A phenylalanine sits on a helix of the target, beside a strip of hydrophobic strand residues and close to a glutamate and an arginine. It marks the site addressed here on adenylyl-sulfate kinase from a Cytophagales bacterium. The binder is a helical miniprotein of 88 residues. Every structure and effect described comes from computational prediction, not measurement.

Target sequence: MILWIAGQSKSGKTTLAKEFIKRIPDAVHLDGDRMRDTINKDLGLSQSDREENCWRIARLASELESQGKDVIVSVIAPYRELRWDIKRTIDCNFIILQGGMEHPDYPFEYDECACHSSSRNCAN

Starting binder: QKSFLKSPKFRRIFEEALDFLEELFEKFFEKNGDDFDDDFYDFLYEILVQLVESLSGKPLSPEEKRELYKKFRGYISKLLKRYRKRRQ

Folding the sequences together gives this model.
């Protein structure tokens, strides 16, 4: 199982992730800030770097799941299309928390139409 | 006021949320058996609310939350019965 908790900075992602960890034995927590301090230290804050950070974490989560681990991800993941592509690639569930602190350079794109099916066109 | 929770859109969202909720329940049941406290059921219900709001893109009203809670209780009762039979 992979659960991705997304939302703005200070929306409560890490707090909710810890509640899941308490209740799911042996679950692995992949936290965005910790990944940026460790395996993703080379990444900056550009849109392409934020997308790369999310994709590296998504691929790591998929590998851990293939080894029988449950994975809880707490990463902002502000772009709607990015979350869509990740969900289609690694078959994870998203919880998108409301609130927190909006960043002027990468405003958070909430799911407006609940489009999570590959057959649904949300371009309009 | 109850039309959204009876809509085809809500039904699809609710089914997806319940699939994930059952996955969580199974993992917890494997660890603890059927010895669940009220804090665990409160957590599962809050996760269901978060999933439905995330998938629909908007918050539920207090009345919608009360109706969702009734659906949750019906579902959890059936799920518990199924999992207890698996242990026998």
């Amino acid at each position: 199982m992979i659960l991705w908790i997304a939302g703005q900075s200070k929306s409560g992602k890490t707090t909710l992730a810890k509640e899941f960890i308490k209740r799911i034995p042996d679950a692995v927590h992949l936290d965005g800030d910790r990944m940026r301090d460790t395996i993703n230290k080379d990444l900056g804050l550009s849109q392409s770097d934020r997308e790369e950070n999310c994709w590296r974490i998504a691929r790591l989560a998929s590998e851990l799941e293939s080894q029988g681990k449950d994975v809880i991800v707490s990463v902002i993941a502000p772009y709607r299309e990015l979350r869509w592509d990740i969900k289609r690639t690694i078959d994870c569930n998203f919880i998108i928390l409301q609130g927190g602190m909006e960043h002027p350079d990468y405003p958070f794109e909430y799911d407006e139409c609940a489009c999570h099916s590959s057959s649904r066109n949300c371009a309009n | 006021q109850k039309s959204f929770l009876k809509s085809p859109k809500f039904r699809r969202i609710f089914e997806e949320a319940l699939d994930f909720l059952e996955e969580l329940f199974e993992k917890f049941f494997e660890k603890n058996g059927d010895d669940f406290d009220d804090d665990f059921y409160d957590f599962l219900y809050e996760i269901l609310v978060q999933l439905v709001e995330s998938l629909s893109g908007k918050p539920l009203s207090p009345e919608e939350k009360r109706e969702l809670y009734k659906k949750f209780r019906g579902y959890i009762s059936k799920l518990l019965k199924r999992y207890r039979k698996r242990r026998q």

That phenylalanine is target F20. The binder's first helix lies across target M1, F20 and D70, while its second runs from target E19 and R23 to the strand at I95 and I96. Edits always refer to the binder, which has an F20 of its own.

Step 1. In the first helix, binder L24 rests on target M1 and F20, while binder K27 touches M1 and forms a salt bridge with target D70. Should L24V/K27G bind worse than the starting design?

Result: Yes, it is predicted to bind far worse, and the starting design stays. No reliable placement emerges. Valine shortens a hydrophobic contact, while glycine removes the charge and may loosen the helix; either could be responsible.

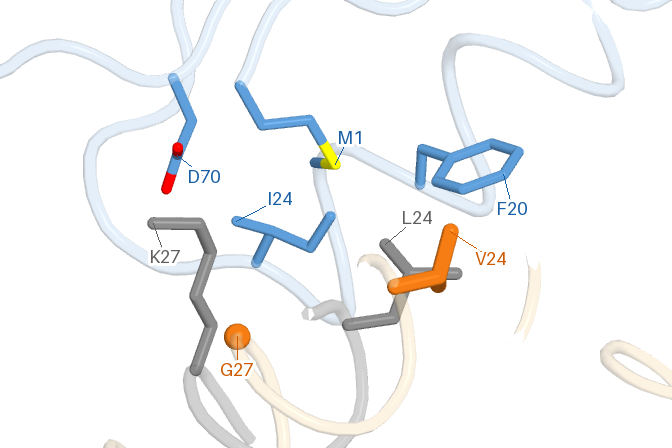
L24V/K27G, with old side chains in gray, new ones in orange, and target M1, F20, I24 and D70 in blue. Here and below, any dashes link polar atoms that lie close in one sampled model; a bond that most other predictions lack is treated as absent in the text.

Step 2. Binder K9, in the first helix, and K58, in a loop, have no consistent target partner. Does K9F/K58R improve recognition of the target?

Result: Yes, predicted recognition improves, and both edits carry forward. Binder F9 lies against target H116, and binder R58 grazes target Q98. The new contact between ring-bearing residues is a plausible source of the gain, though the edits are not tested separately.

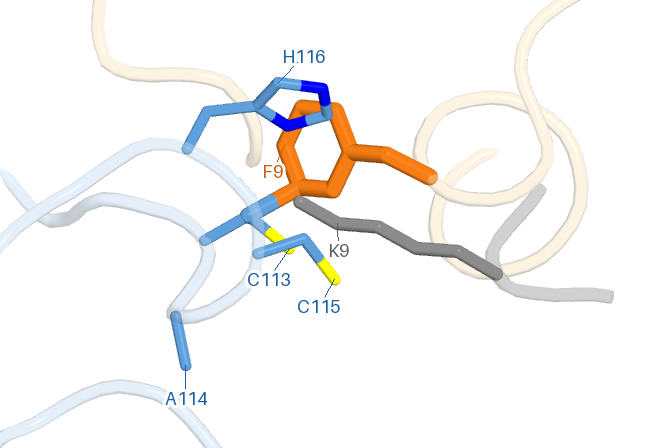
K9F beside target C113, A114, C115 and H116.

Step 3. Binder loop residue P59 brushes target Q98, while binder K78, in the third helix, makes no lasting contact. Is P59Q/K78Y worse at binding than the best design so far?

Result: Yes, modelled binding is worse, and the pair is dropped. Binder Q59 still brushes target Q98 and binder Y78 finds no partner, yet the binder shifts position. The local contacts do not explain the loss.

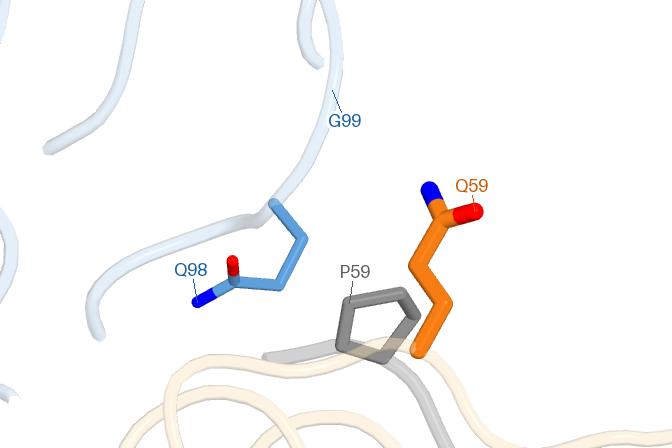
P59Q near target Q98 and G99.

Step 4. Binder F28, in the first helix, covers target R23 and I24; binder F43, in the second, sits against target E19, F20 and R23. Does F28W/F43A tend to improve or spoil binding?

Result: It is predicted to spoil binding badly, and neither edit is kept. The binder has no dependable pose. Alanine probably leaves a gap over target F20, and the bulkier tryptophan may crowd its neighbours.

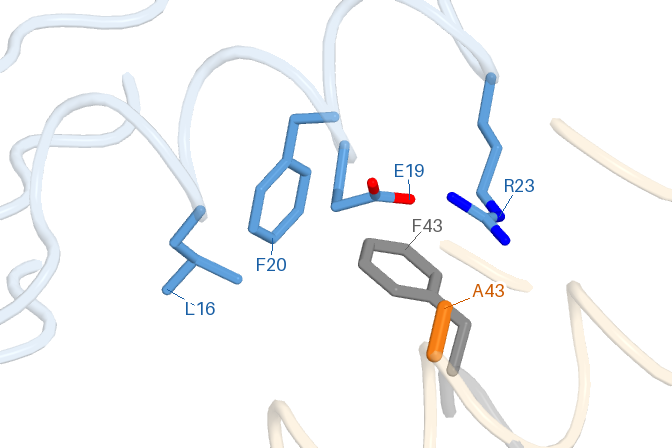
F43A, laid onto the earlier design's pose, with target L16, E19, F20 and R23.

Step 5. Binder F28 contacts target R23 and I24, and binder loop residue G57 skims target Q98, Y110 and D111. Should we expect F28M/G57H to bind worse than the best design so far?

Result: No, predicted binding is about the same, and the edits are set aside. Binder M28 keeps both partners, suggesting that a flexible hydrophobic chain can stand in for the ring. Binder H57 meets target D111 and E112. Elsewhere, binder Q50 gains packing against target I95, while binder S54 loses it against target I96.

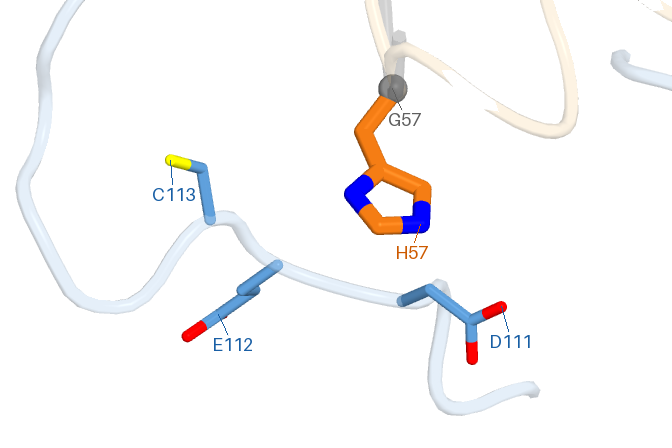
G57H with target D111, E112 and C113, the old binder laid onto the new pose.

Step 6. Binder E23, in the first helix, leans on target M1, and binder L51, in the second, on target I95. Does E23I/L51Y give better recognition?

Result: No, computed recognition is essentially unchanged, and neither edit stays. Both contacts survive, binder Y51 adds a hydrogen bond to target N93, and binder K27 reaches target I24. The added bond may gain little because it replaces bonds to water.

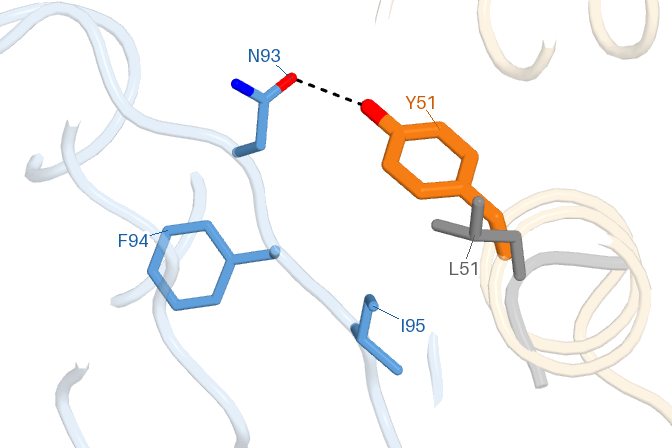
L51Y alongside target N93, F94 and I95.

Step 7. Binder E23 touches target M1, and the backbone of binder E53, in the second helix, hydrogen-bonds to target Q98. Is E23Q/E53H a poorer binder than the best design so far?

Result: Yes, it is predicted to be poorer and is discarded. Both positions lose their target contacts and the binder moves, although binder I47 picks up target I95. Losing two contacts, or two negative charges, may unsettle the arrangement.

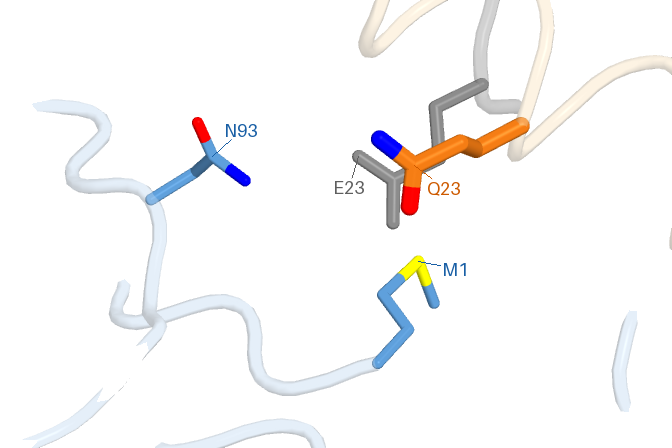
E23Q with target M1 and N93.

Step 8. In the second helix, binder I47 meets target F20, and binder Q50 meets target L97. Is I47V/Q50L likely to help or harm binding?

Result: It is predicted to help, and both edits are adopted. The smaller binder V47 still reaches target F20, while binder L50 settles against target L16 and I95. A nonpolar side chain plausibly suits this greasy patch better than glutamine, though valine may contribute too.

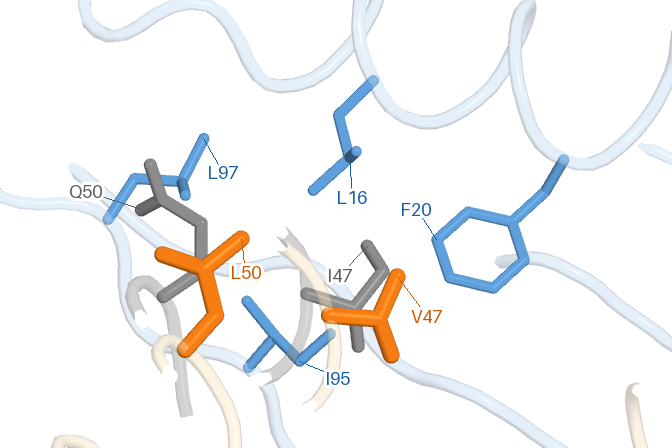
I47V/Q50L among target L16, F20, I95 and L97.

Step 9. Binder F10 and E16, both in the first helix, make no regular contact with the target. Should F10W/E16N bind less well than the best design so far?

Result: No, it is expected to bind about equally, and the pair is left behind. Binder W10 only grazes target C115, and binder N16 remains unengaged. Both seem too peripheral to matter much.

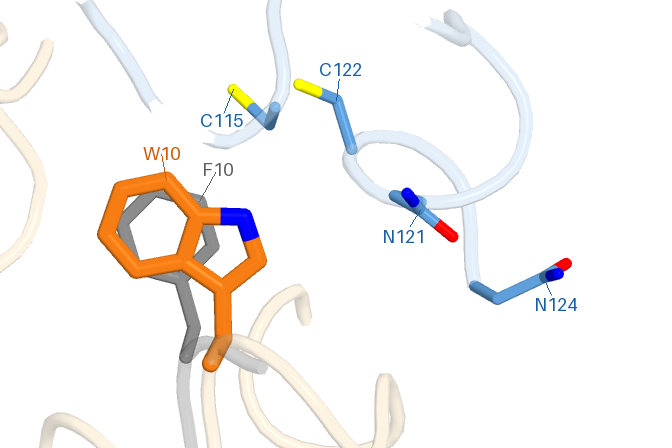
F10W near target C115, N121, C122 and N124.

Step 10. Binder F20, in the first helix, nestles among target M1, L3, F20 and N93. Binder S56, ending the second helix, lightly touches target E112 and C113. Does F20Y/S56A improve recognition?

Result: Yes, modelled recognition improves, and both edits carry forward. Binder Y20 keeps target L3 and N93, and binder A56 forms a backbone-to-backbone hydrogen bond with target C113. Binder F28 gains packing on target F20 and I24, and binder P59 on target Q98, while binder E23 leaves target M1. Tyrosine may suit a partly polar edge, and alanine may let the two backbones approach.

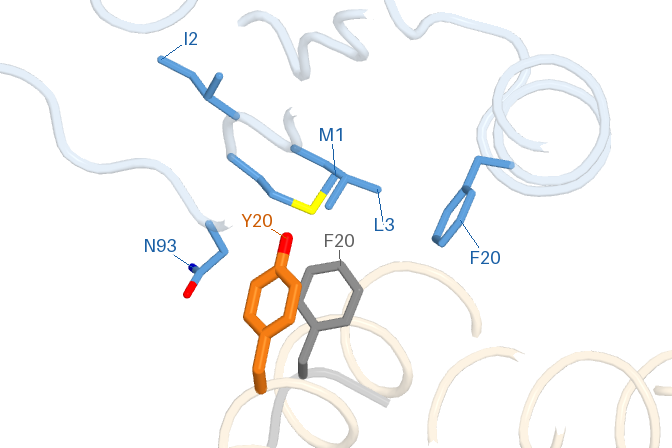
F20Y with target M1, I2, L3, F20 and N93.

Step 11. Binder K31, in the first helix, lies on target I24 and forms a salt bridge with target D26. Binder L50 contacts target L16, I95 and L97. Is K31V/L50A worse at binding than the best design so far?

Result: No, it is predicted to be better, and both edits are kept. Binder V31 holds target I24 without the salt bridge, and binder A50 only skims target I95, I96 and L97. Binder E53 gains packing and a backbone hydrogen bond with target Q98. Smaller side chains may let the helices seat more comfortably, and the salt bridge appears dispensable.

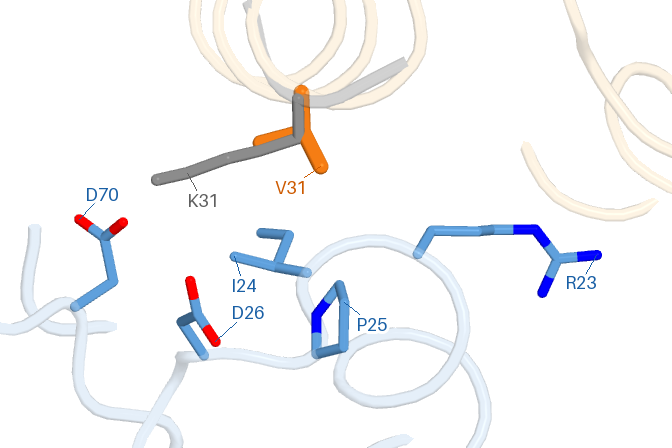
K31V beside target R23, I24, P25, D26 and D70.

Step 12. Binder Y20 rests on target L3 and N93, and binder A50 just reaches target I95, I96 and L97. Does Y20F/A50L tend to strengthen or weaken binding?

Result: It weakens predicted binding and is dropped. Binder F20 regains target M1, binder L50 presses on target I95 and L97, and the pose changes. New contacts include a salt bridge from binder E16 to target K87, but binder N32 and F40 lose their holds on target R23, and binder E53 its bond to target Q98. The shift seems to cost more than it gains.

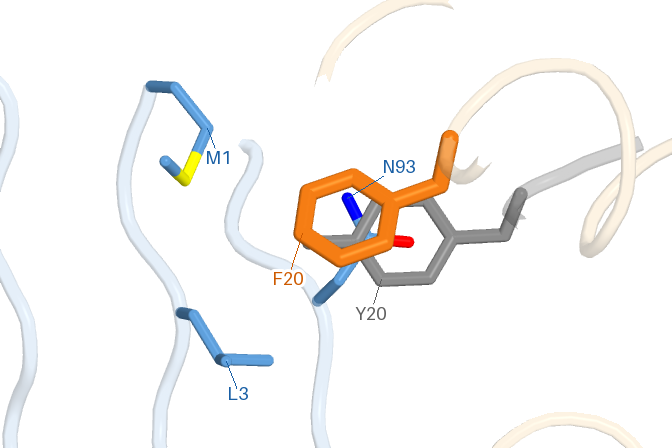
Y20F with target M1, L3 and N93.

Step 13. Binder S54, in the second helix, touches target I95 and I96 and hydrogen-bonds to the latter's backbone. Binder P59 lies against target Q98. Should S54T/P59Q bind worse than the best design so far?

Result: No, computed binding is about level, and the edits are not adopted. Binder T54 keeps the hydrogen bond, presumably through its own hydroxyl, and binder Q59 stays on target Q98, though binder E53 loses its bond there. Tolerance of P59Q here hints that K78Y mattered in step 3, but the backgrounds differ.

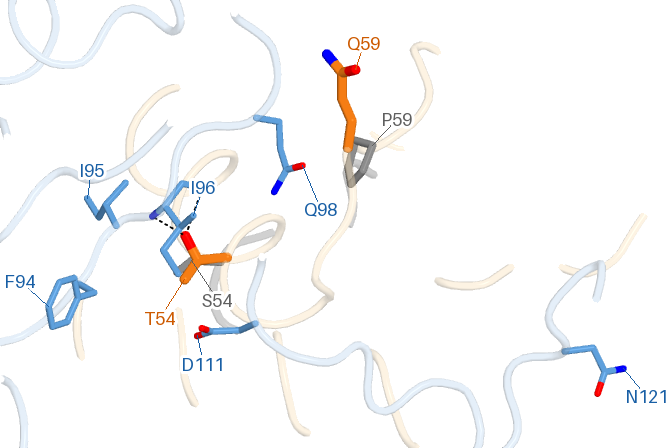
S54T/P59Q with target F94, I95, I96, Q98, D111 and N121.

Step 14. In the second helix, binder E46 has no settled partner, and binder A50 brushes target I95, I96 and L97. Does E46K/A50L improve recognition?

Result: No, predicted recognition is much the same, and neither edit is retained. Binder K46 forms a salt bridge with target E19, and binder L50 covers target L16, I95 and L97, but binder E53 lets go of target Q98. Gains and losses may cancel. With leucine tolerated here, suspicion for step 12 leans toward Y20F, without proof.

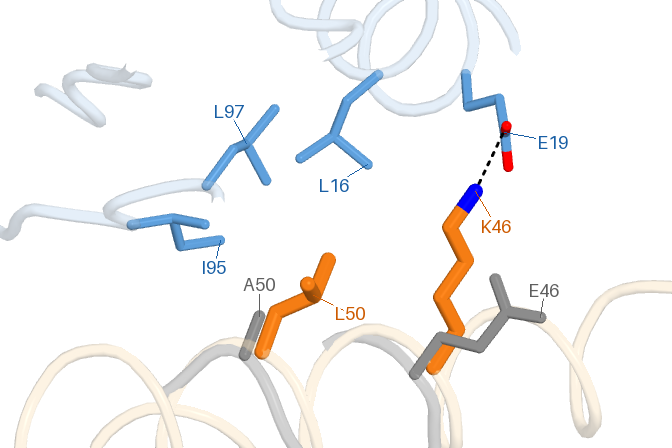
E46K/A50L with target L16, E19, I95 and L97.

Step 15. Binder F28 spans target F20, R23 and I24, while binder Y41, in the second helix, has no stable contact. Is F28I/Y41F worse at binding than the best design so far?

Result: No, the two are predicted to be comparable, and the design stays as it is. Binder I28 retains target R23 and I24, and binder F41 remains unengaged. As with methionine, position 28 seems to manage without a ring.

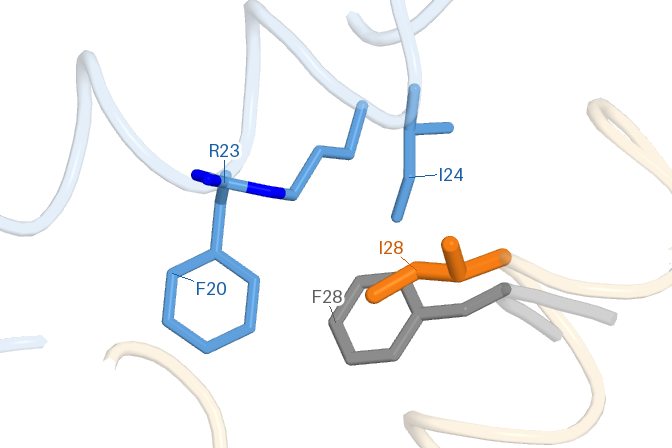
F28I against target F20, R23 and I24.

Step 16. Binder F43 sits on target E19, F20 and R23, and binder R58 on target S119. Is F43Y/R58Q likely to improve or spoil binding?

Result: It is predicted to spoil binding severely and is rejected. Binder Y43 contacts target L16 and E19, leaving F20 and R23, and binder Q58 has no partner. Binder L55 gains a backbone bond with target A114, but contacts with target I95 and Q98 are lost. The added hydroxyl may push the ring out of its seat, though losing the arginine could also matter.

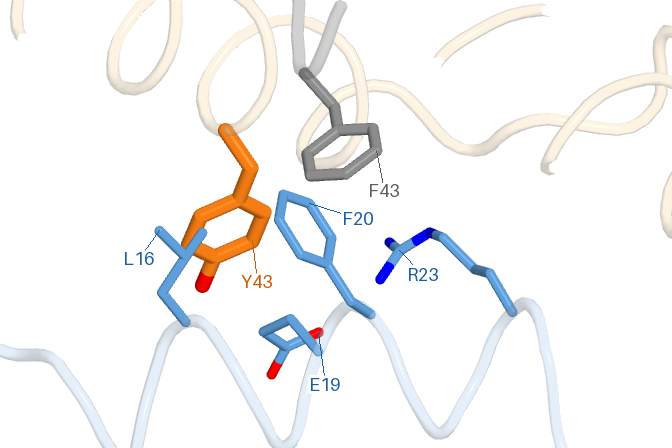
F43Y with target L16, E19, F20 and R23.

The best design overall comes from step 11 and is predicted to bind far better than the start, with a confidently modelled interface. It carries K9F/F20Y/K31V/I47V/Q50A/S56A/K58R.

Final binder: QKSFLKSPFFRRIFEEALDYLEELFEKFFEVNGDDFDDDFYDFLYEVLVALVESLAGRPLSPEEKRELYKKFRGYISKLLKRYRKRRQ

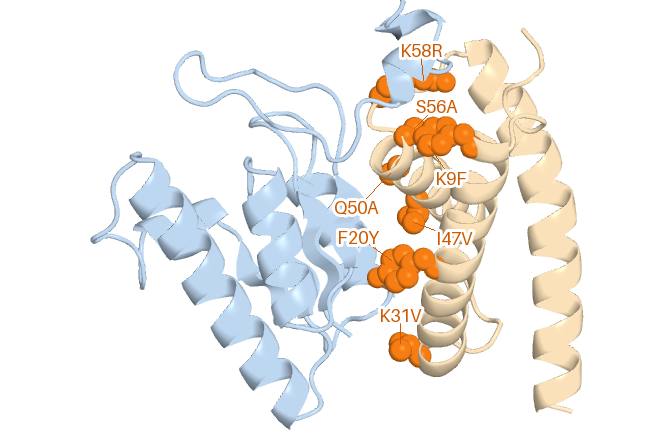
The final complex, with the target in pale blue, the binder in pale orange, and side chains that differ from the start as orange spheres.

The predictions favor a hydrophobic cluster around target F20, built from binder L24, F28, F43 and V47. Position 28 accepts methionine or isoleucine, whereas both variants that replace binder F43 fare far worse. Around that cluster, they favor binder Y20 against target L3 and N93, a small nonpolar V31 against target I24, and a positive K27 facing target D70. Binder N32, D37 and F40 hold target R23 through a hydrogen bond, a salt bridge and packing.

Along the target strand, the predictions favor nonpolar packing from binder position 51, a small hydroxyl side chain at 54 for the backbone of target I96, and alanine at 50, where leucine can also serve. Alanine at binder position 56 belongs to a favored pair too. Since all edits come in pairs, the warnings are inferences: avoid trimming binder L24 and K27 together, avoid replacing F43, and do not count on an extra salt bridge or hydrogen bond at the rim to raise predicted affinity.